Mutating a minibinder against V-type ATP synthase subunit D

The binder covers a patch of V-type ATP synthase subunit D from Nitrobacteraceae formed by two helices and the loop between them, where charged side chains lie beside nonpolar ones. All structures and binding changes here are computed predictions, not observations.

Target: MMVDEKLARIRSRTSNIQRYRRLLKTELTEIERCFVLKRLSEEQDALAKLTDETFPLPIGPSRSEKTITASL

Starting binder, 93 residues: SPLEEMKRAVKRALRYARRERSPLLLRAFQAIDRTVRAVAAQPPELRAERLRLAAELFEWVVAVHKKLRRERLARRGHGPDSPAGRAVDRLFQ

Backbone model:
Amino acid sequence: MMVDEKLARIRSRTSNIQRYRRLLKTELTEIERCFVLKRLSEEQDALAKLTDETFPLPIGPSRSEKTITASL
Amino acid sequence: SPLEEMKRAVKRALRYARRERSPLLLRAFQAIDRTVRAVAAQPPELRAERLRLAAELFEWVVAVHKKLRRERLARRGHGPDSPAGRAVDRLFQ
Repeated sequence: MMVDEKLARIRSRTSNIQRYRRLLKTELTEIERCFVLKRLSEEQDALAKLTDETFPLPIGPSRSEKTITASL
Repeated sequence: SPLEEMKRAVKRALRYARRERSPLLLRAFQAIDRTVRAVAAQPPELRAERLRLAAELFEWVVAVHKKLRRERLARRGHGPDSPAGRAVDRLFQ
């Protein structure tokens, strides 16, 4: 998968997340709220996976013993 | 109109749920029906968003129901290409 395709998918997931967060601020029935929370969690997980695939953490030994911390 | 199309789809789904005698499925489509019937009462700027949510929820309920039907059929030895499996695929076309 090309990087520009991954970036487009990241933008799409981010847009979906923003939409579901906005919906949660509105009046929702119980089933609507449960569904939106489910979709939000799914999109957040997908975004995290895409982010890790697009911007992987550096792995390897370092002379300064500096290790890159967890991704942002 | 997309709203009238959604109303018709929900009406068919309610009829199906009653025929299947599935209380859980009926309750799910009844909740969607309430949402769809309330769309016109929303401020104009929110109607499209509320209808989109109802459609997404409808497709999710259908997908869950089809998944459960396929699992039951598989336990009875009926694969996805069997007549019963193909009938499940045709649900809610």

Mutations are always in the binder, and their sites lie in its third helix unless stated otherwise. Each mutant is made from, and compared with, the incumbent, the best design so far.

Problem. In the starting binder, Ala31 (second helix) grazes target Ile31, Arg52 lies against target Arg19, Glu56 forms a salt bridge with that arginine, and Leu57 touches target Ile31, Glu32 and Phe35. True or false: with Ala31→Glu, Arg52→Gly, Glu56→Phe and Leu57→Phe, predicted binding falls below the incumbent's.

Solution. True, by a wide margin, and no reliable pose emerges. Losing the salt bridge may matter, as may placing flexible glycine in a helix.

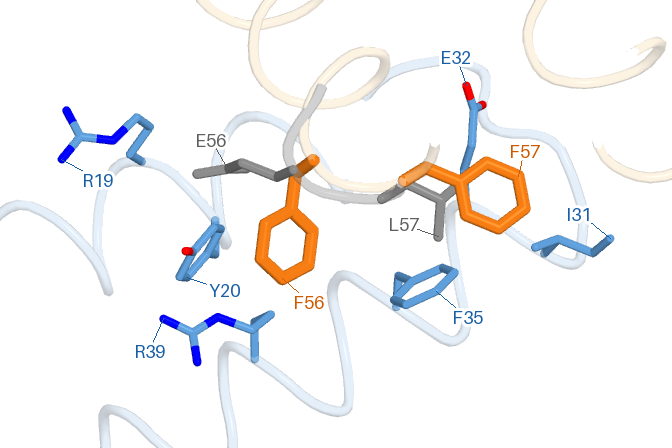
Glu56→Phe and Leu57→Phe near target Arg19 and Phe35, with old side chains gray, new ones orange and target residues blue. Dashes in these pictures mark polar contacts in a single prediction; only those that persist from model to model count as bonds in the text.

Problem. Ala28 (second helix) brushes target Ile31. Leu53 nestles among target Leu23, Glu32, Phe35 and Val36, while Glu56 and Trp60 also meet that phenylalanine. Tell me if Ala28→Met, Leu53→Ala, Glu56→Gln and Trp60→Tyr compromise predicted binding.

Solution. Yes, severely, leaving the placement uncertain. Alanine probably underfills the nonpolar hollow, and glutamine lacks the charge to pair with target Arg19.

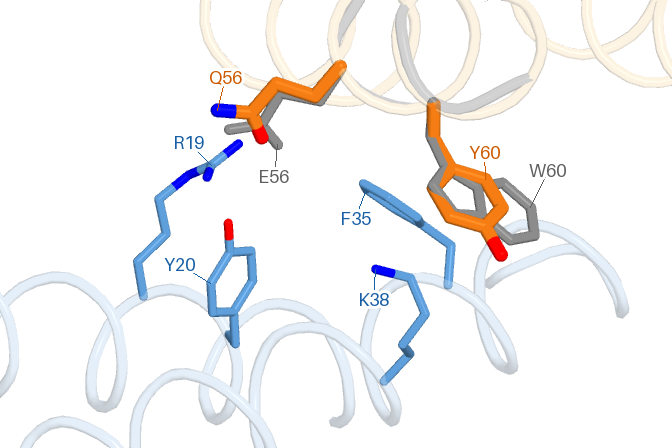
Trp60→Tyr and Glu56→Gln near target Arg19, Phe35 and Lys38.

Problem. Glu49 and Glu56 both form salt bridges with target Arg19. How does the mutant with Glu49→Lys and Glu56→Phe fare against the incumbent?

Solution. It is predicted to fare far worse, with no dependable complex. The arginine loses both acidic partners and faces an added positive charge, a likely source of repulsion.

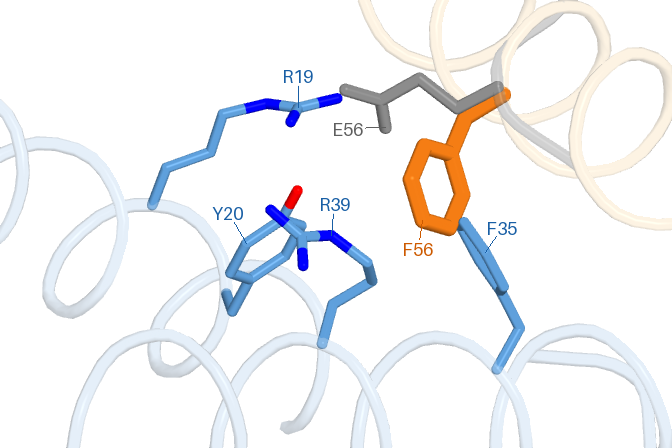
Glu56→Phe near target Arg19, Tyr20 and Phe35.

Problem. Thr35 (second helix) hydrogen-bonds to target Glu32, and Leu53 fills the hollow beside it. Leu51 and Gly85 (fourth helix) make no lasting contact. Would Thr35→Gly, Leu51→Gln, Leu53→Phe and Gly85→Asn make predicted binding better or worse?

Solution. Worse. Phe53 keeps the leucine's neighbors and adds target Leu28, but Gly35 loses contact, binder Arg50 loses its salt bridge to target Glu32, and binder Leu57 leaves target Ile31. The larger ring may push the surrounding contacts apart.

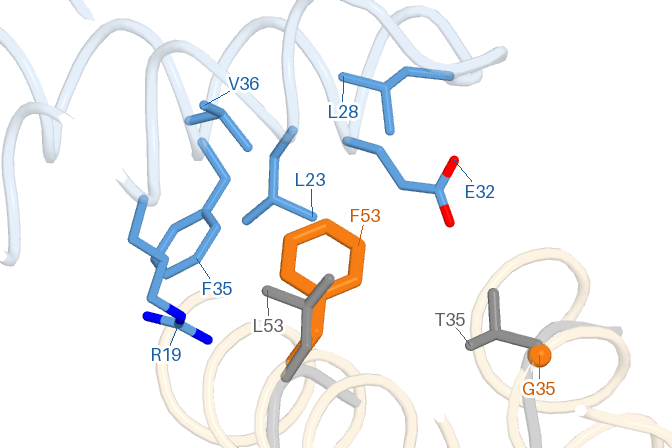
Leu53→Phe and Thr35→Gly near target Leu23, Leu28, Glu32 and Phe35.

Problem. Ala31 skims target Ile31, Glu49 and Glu56 pair with target Arg19, and Arg50 pairs with target Glu32. Pick the word for predicted binding with Ala31→Arg, Glu49→Asp, Arg50→Leu and Glu56→Val: stronger or weaker?

Solution. Weaker, greatly so, and the model cannot settle on a pose. Aspartate keeps its charge, but leucine and valine cannot form salt bridges, which plausibly explains the loss.

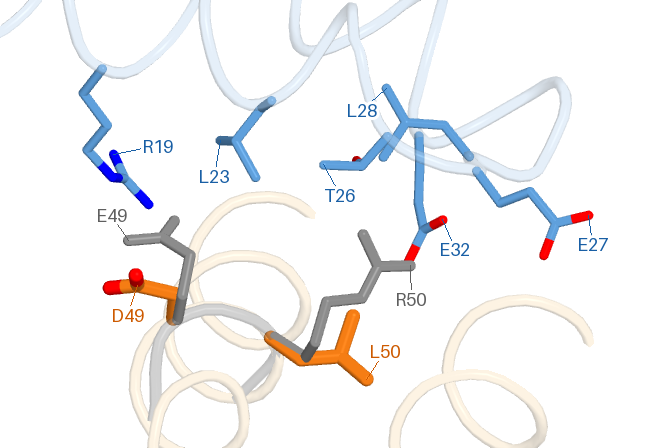
Glu49→Asp and Arg50→Leu near target Arg19, Leu23 and Glu32.

Problem. Thr35 bonds to target Glu32, Arg52 and Glu56 meet target Arg19, and Leu57 rests on target Ile31, Glu32 and Phe35. Is the mutant with Thr35→Ile, Arg52→Tyr, Glu56→Asp and Leu57→Lys predicted to bind worse?

Solution. Yes, much worse, with no trustworthy placement. Aspartate may be too short to reach the arginine, and lysine may suit the aromatic surface poorly.

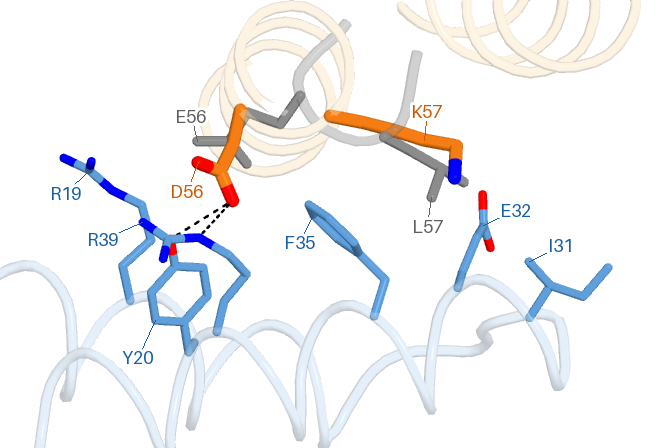
Glu56→Asp and Leu57→Lys near target Arg19, Glu32 and Phe35.

Problem. Glu49 touches target Leu23 and pairs with target Arg19, while Trp60 leans on target Phe35 and Lys38. True or false: with Glu49→Asp and Trp60→Tyr, predicted binding falls below the incumbent's.

Solution. False; it improves, and both mutations are carried forward. Asp49 still touches target Arg19 and Leu23, but its salt bridge moves to target Arg22. Tyr60 keeps the tryptophan's contacts. Binder Leu46 and Arg50 now reach target Thr26, and binder Glu56 hydrogen-bonds to target Tyr20.

Giving each target arginine its own acid may seat the helix better, though neither mutation is tested alone. Each appeared earlier in a losing mutant, so a poor combination can conceal a usable change.

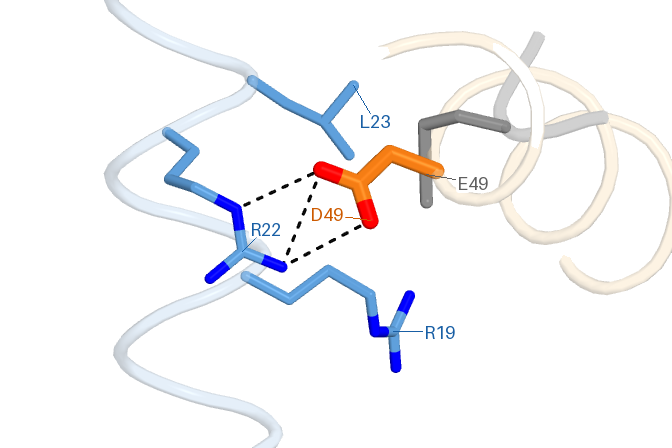
Glu49→Asp near target Arg19, Arg22 and Leu23.

Problem. Asp49 pairs with target Arg22, Arg52 sits by the like charge of target Arg19, and Leu53 and Leu57 cover target Phe35. Tell me if Asp49→Asn, Arg52→Glu, Leu53→Gln and Leu57→His compromise predicted binding.

Solution. Yes, badly. The binder shifts position, Glu52 just grazes target Arg11, and the other three lose steady contact. Polar replacements for both leucines probably remove the nonpolar anchor.

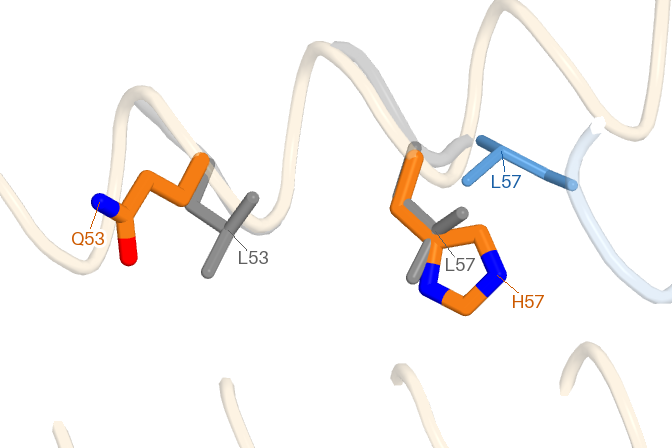
Leu53→Gln and Leu57→His, with the target's own Leu57.

Problem. Leu46 touches target Thr26, Arg50 bonds to target Thr26 and Glu32, Arg52 adjoins target Arg19, and Glu56 bonds to target Arg19 and Tyr20. How does the mutant with Leu46→Glu, Arg50→Met, Arg52→Glu and Glu56→Ala fare?

Solution. Far worse, by prediction, and it docks differently. Of the four, only Met50 reaches the target, faintly, at Arg11. An acid at 52 apparently cannot make up for the missing polar links.

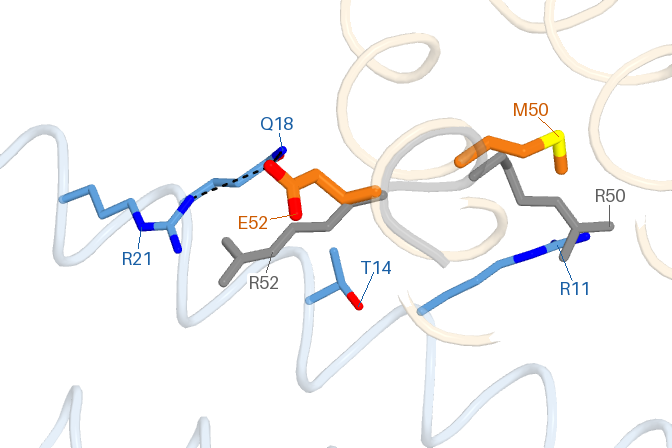
Arg50→Met and Arg52→Glu with target Arg11, Gln18 and Arg21.

Problem. Asp49, Arg52 and Glu56 surround target Arg19, and Leu53 occupies the hollow. Would Asp49→Val, Arg52→Asp, Leu53→Glu and Glu56→Trp make predicted binding better or worse?

Solution. Much worse. In an altered pose, Asp52 bonds to target Gln18 and Arg22, Trp56 lies on target Gln18 and Leu72, and Val49 and Glu53 make only glancing contact. The cost of burying a charge may drive position 53 from the hollow.

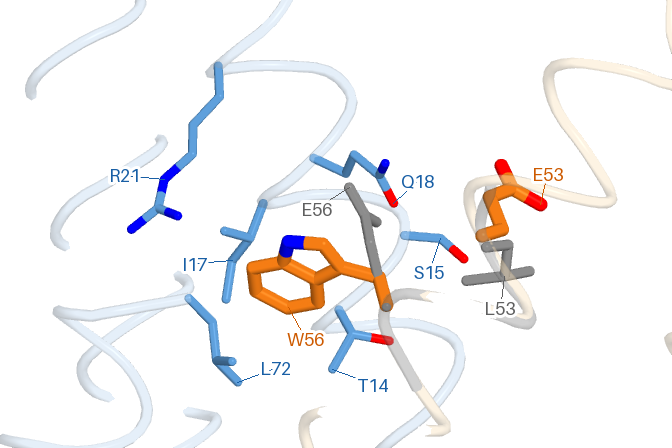
Glu56→Trp and Leu53→Glu near target Ser15, Gln18 and Leu72.

Problem. Pro2 (first helix) and Phe58 have no stable target contact, Thr35 bonds to target Glu32, and Tyr60 touches target Phe35 and Lys38. Pick the word for predicted binding with Pro2→Val, Thr35→Ala, Phe58→His and Tyr60→Leu: stronger or weaker?

Solution. Stronger, and all four join the incumbent. Leu60 keeps only target Phe35, Ala35 merely brushes target Glu32, and Val2 and His58 stay clear of the target. The contacts do not explain the gain, but they suggest that the threonine's hydrogen bond and the ring at 60 are dispensable.

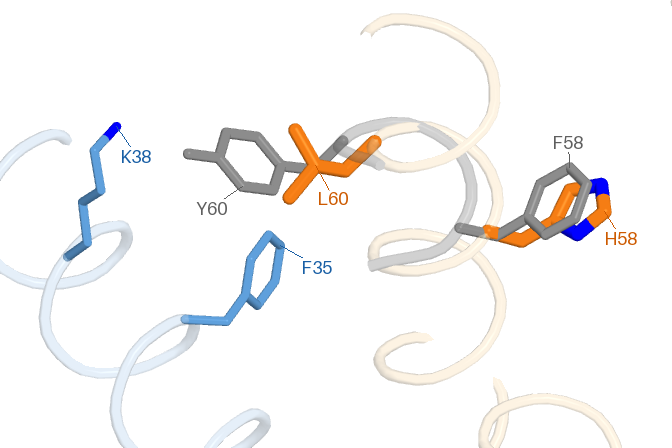
Tyr60→Leu and Phe58→His with target Phe35 and Lys38.

Problem. Neither Ala28 nor Arg72 steadily touches the target in this incumbent. Is the mutant with Ala28→Glu and Arg72→Tyr predicted to bind worse?

Solution. Yes, far worse, without a convincing pose. No lost contact accounts for this; an effect on the binder's fold is one possibility.

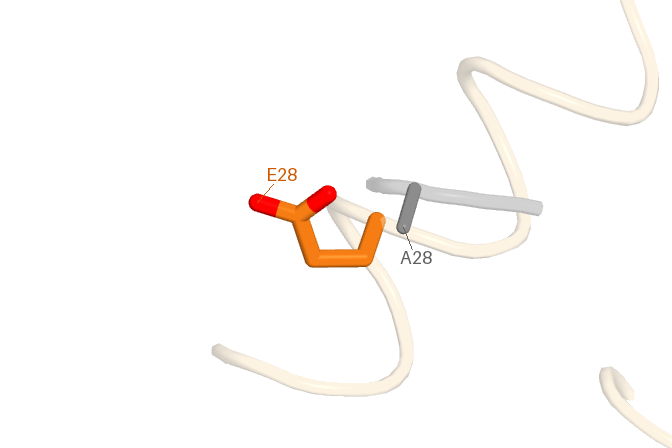
Ala28→Glu, with no target residue near enough to draw.

Problem. Asp49 pairs with target Arg22, and Glu56 bonds to target Arg19 and Tyr20. True or false: with Asp49→Trp and Glu56→Ile, predicted binding falls below the incumbent's.

Solution. True, sharply, and the complex becomes uncertain. Nonpolar bulk seems a poor substitute for the acids facing these arginines.

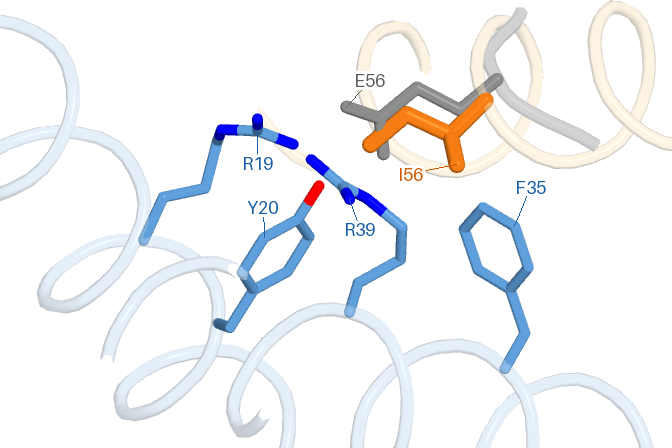
Glu56→Ile near target Arg19, Tyr20 and Phe35.

Problem. Arg52 lies along target Arg19, and Leu57 rests on target Phe35. Tell me if Arg52→Lys and Leu57→Pro compromise predicted binding.

Solution. Yes, heavily, with no secure pose. Lysine preserves the charge, so the likelier cause is proline, which tends to break helices and here falls in the main binding helix.

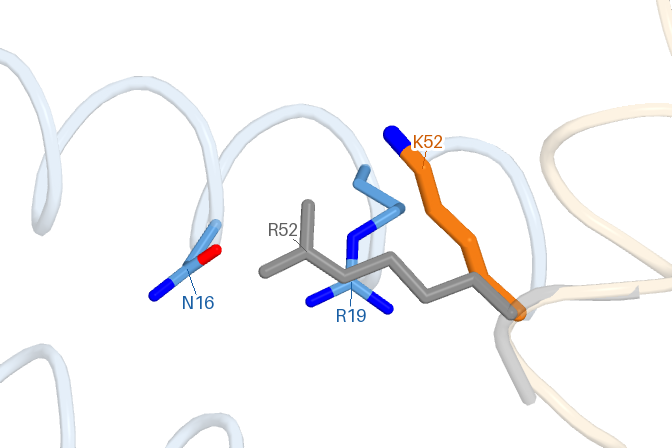
Arg52→Lys near target Asn16 and Arg19.

Problem. Leu46 touches Thr26 in the target's loop, while Arg47 has no lasting partner on the target. How does the mutant with Leu46→Lys and Arg47→Ser fare?

Solution. It is predicted to fare much worse and cannot be placed reliably. Lysine may spoil the loop contact, or serine weaken the helix, but one small contact hardly explains so large a drop.

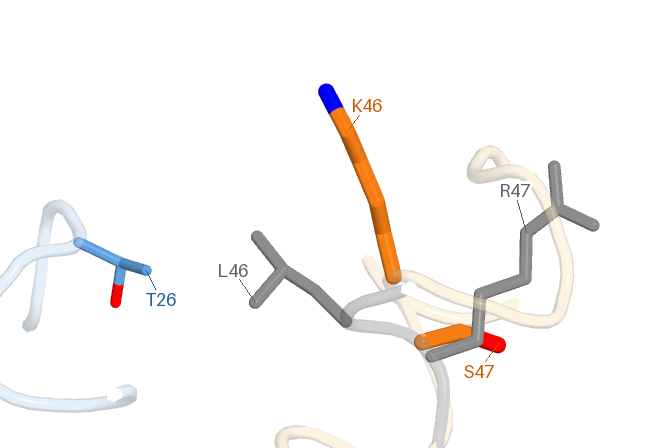
Leu46→Lys and Arg47→Ser with target Thr26.

Problem. Ala35 skims target Glu32. Arg50 forms a salt bridge with that glutamate and hydrogen-bonds to target Thr26 and the backbone of target Glu27. Would Ala35→Val and Arg50→Ala make predicted binding better or worse?

Solution. Far worse, with no well-defined complex. Alanine can make none of the arginine's polar links, which probably frees the loop, although branched valine may also fit badly.

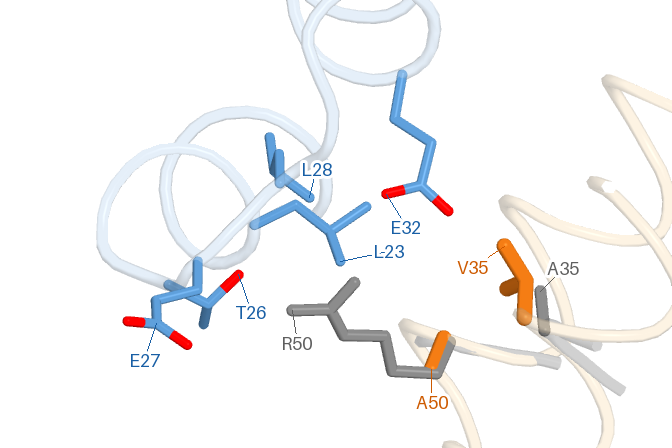
Arg50→Ala and Ala35→Val near target Thr26, Glu27 and Glu32.

Problem. Arg52 and Glu56 flank target Arg19, and Glu56 also meets target Tyr20 and Phe35. Pick the word for predicted binding with Arg52→Phe and Glu56→Tyr: stronger or weaker?

Solution. Weaker by far, and the pose is unresolved. Aromatic rings can stack on arginine, but here that seemingly cannot replace the salt bridge.

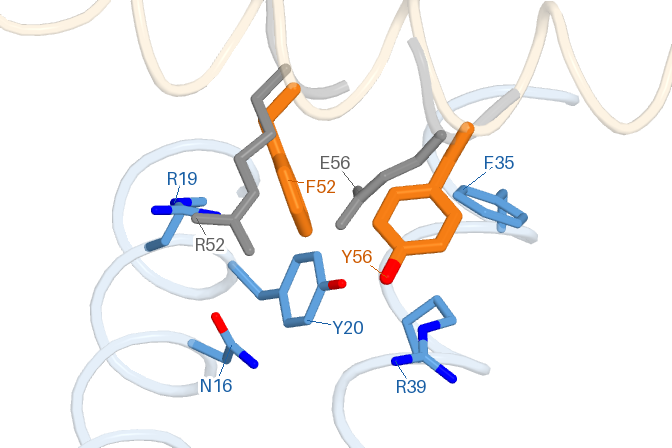
Glu56→Tyr and Arg52→Phe near target Arg19, Tyr20 and Phe35.

Problem. Asp49 pairs with target Arg22, and Leu53 sits among target Leu23, Glu32, Phe35 and Val36. Is the mutant with Asp49→Tyr and Leu53→Val predicted to bind worse?

Solution. Yes, much worse, with no credible docking. Tyrosine gives up the charge, and valine probably reaches too little of the hollow.

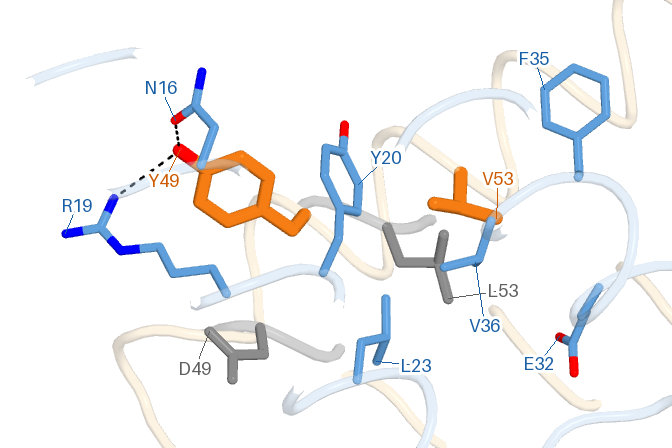
Leu53→Val and Asp49→Tyr near target Arg19, Leu23, Phe35 and Val36.

Problem. Asp49 pairs with target Arg22, Arg50 holds the target's loop and Glu32, and Leu53 and Leu57 cover target Phe35. True or false: with Asp49→Asn, Arg50→Lys, Leu53→Phe and Leu57→Arg, predicted binding falls below the incumbent's.

Solution. True, by a large margin, and no firm pose is found. Even similar side chains may fall short: asparagine lacks the charge, and lysine offers fewer hydrogen bonds than arginine. Bulk at 53 and charge at 57 could add to the loss.

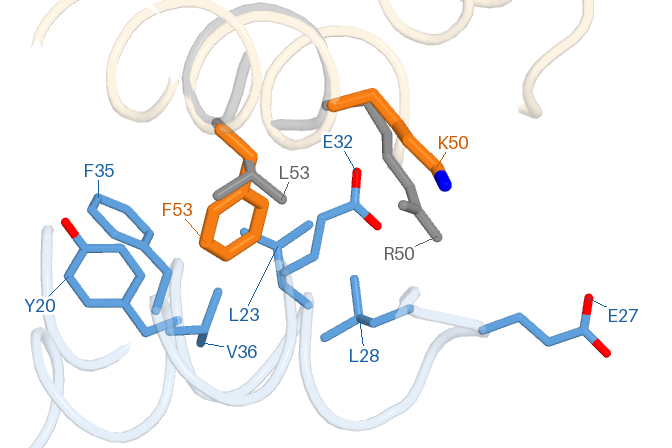
Leu53→Phe and Arg50→Lys near target Leu23, Glu27, Glu32 and Phe35.

The best design carries Pro2→Val, Thr35→Ala, Glu49→Asp, Phe58→His and Trp60→Leu, the last by way of tyrosine. Its interface is modelled with confidence, and it is predicted to bind far better than the starting binder.

Final binder: SVLEEMKRAVKRALRYARRERSPLLLRAFQAIDRAVRAVAAQPPELRADRLRLAAELHELVVAVHKKLRRERLARRGHGPDSPAGRAVDRLFQ

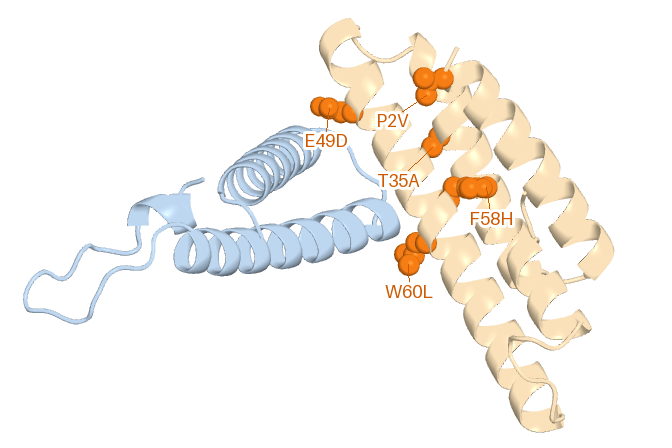
The final complex, with the target pale blue, the binder pale orange and side chains that differ from the start as orange spheres.

The predictions favor one helix with a nonpolar center bordered by matched charges, although every mutant combines changes, so each preference is an inference. Binder position 53 suits leucine, fitted among target Leu23, Phe35 and Val36, with leucines at 57 and 60 also covering Phe35. Around them, the favored binder residues are Asp49 for target Arg22, Glu56 for target Arg19 and Tyr20, Arg50 for target Glu32 and the loop, and Leu46 against target Thr26. Alanine serves at binder position 35.

The predictions disfavor removing the charges at binder positions 49, 50 and 56, shortening Glu56, resizing Leu53, making 53 or 57 polar, and putting proline in this helix. Binder Arg52 looks mismatched beside target Arg19, yet no mutant replacing it comes out ahead, so the predictions favor leaving it in place.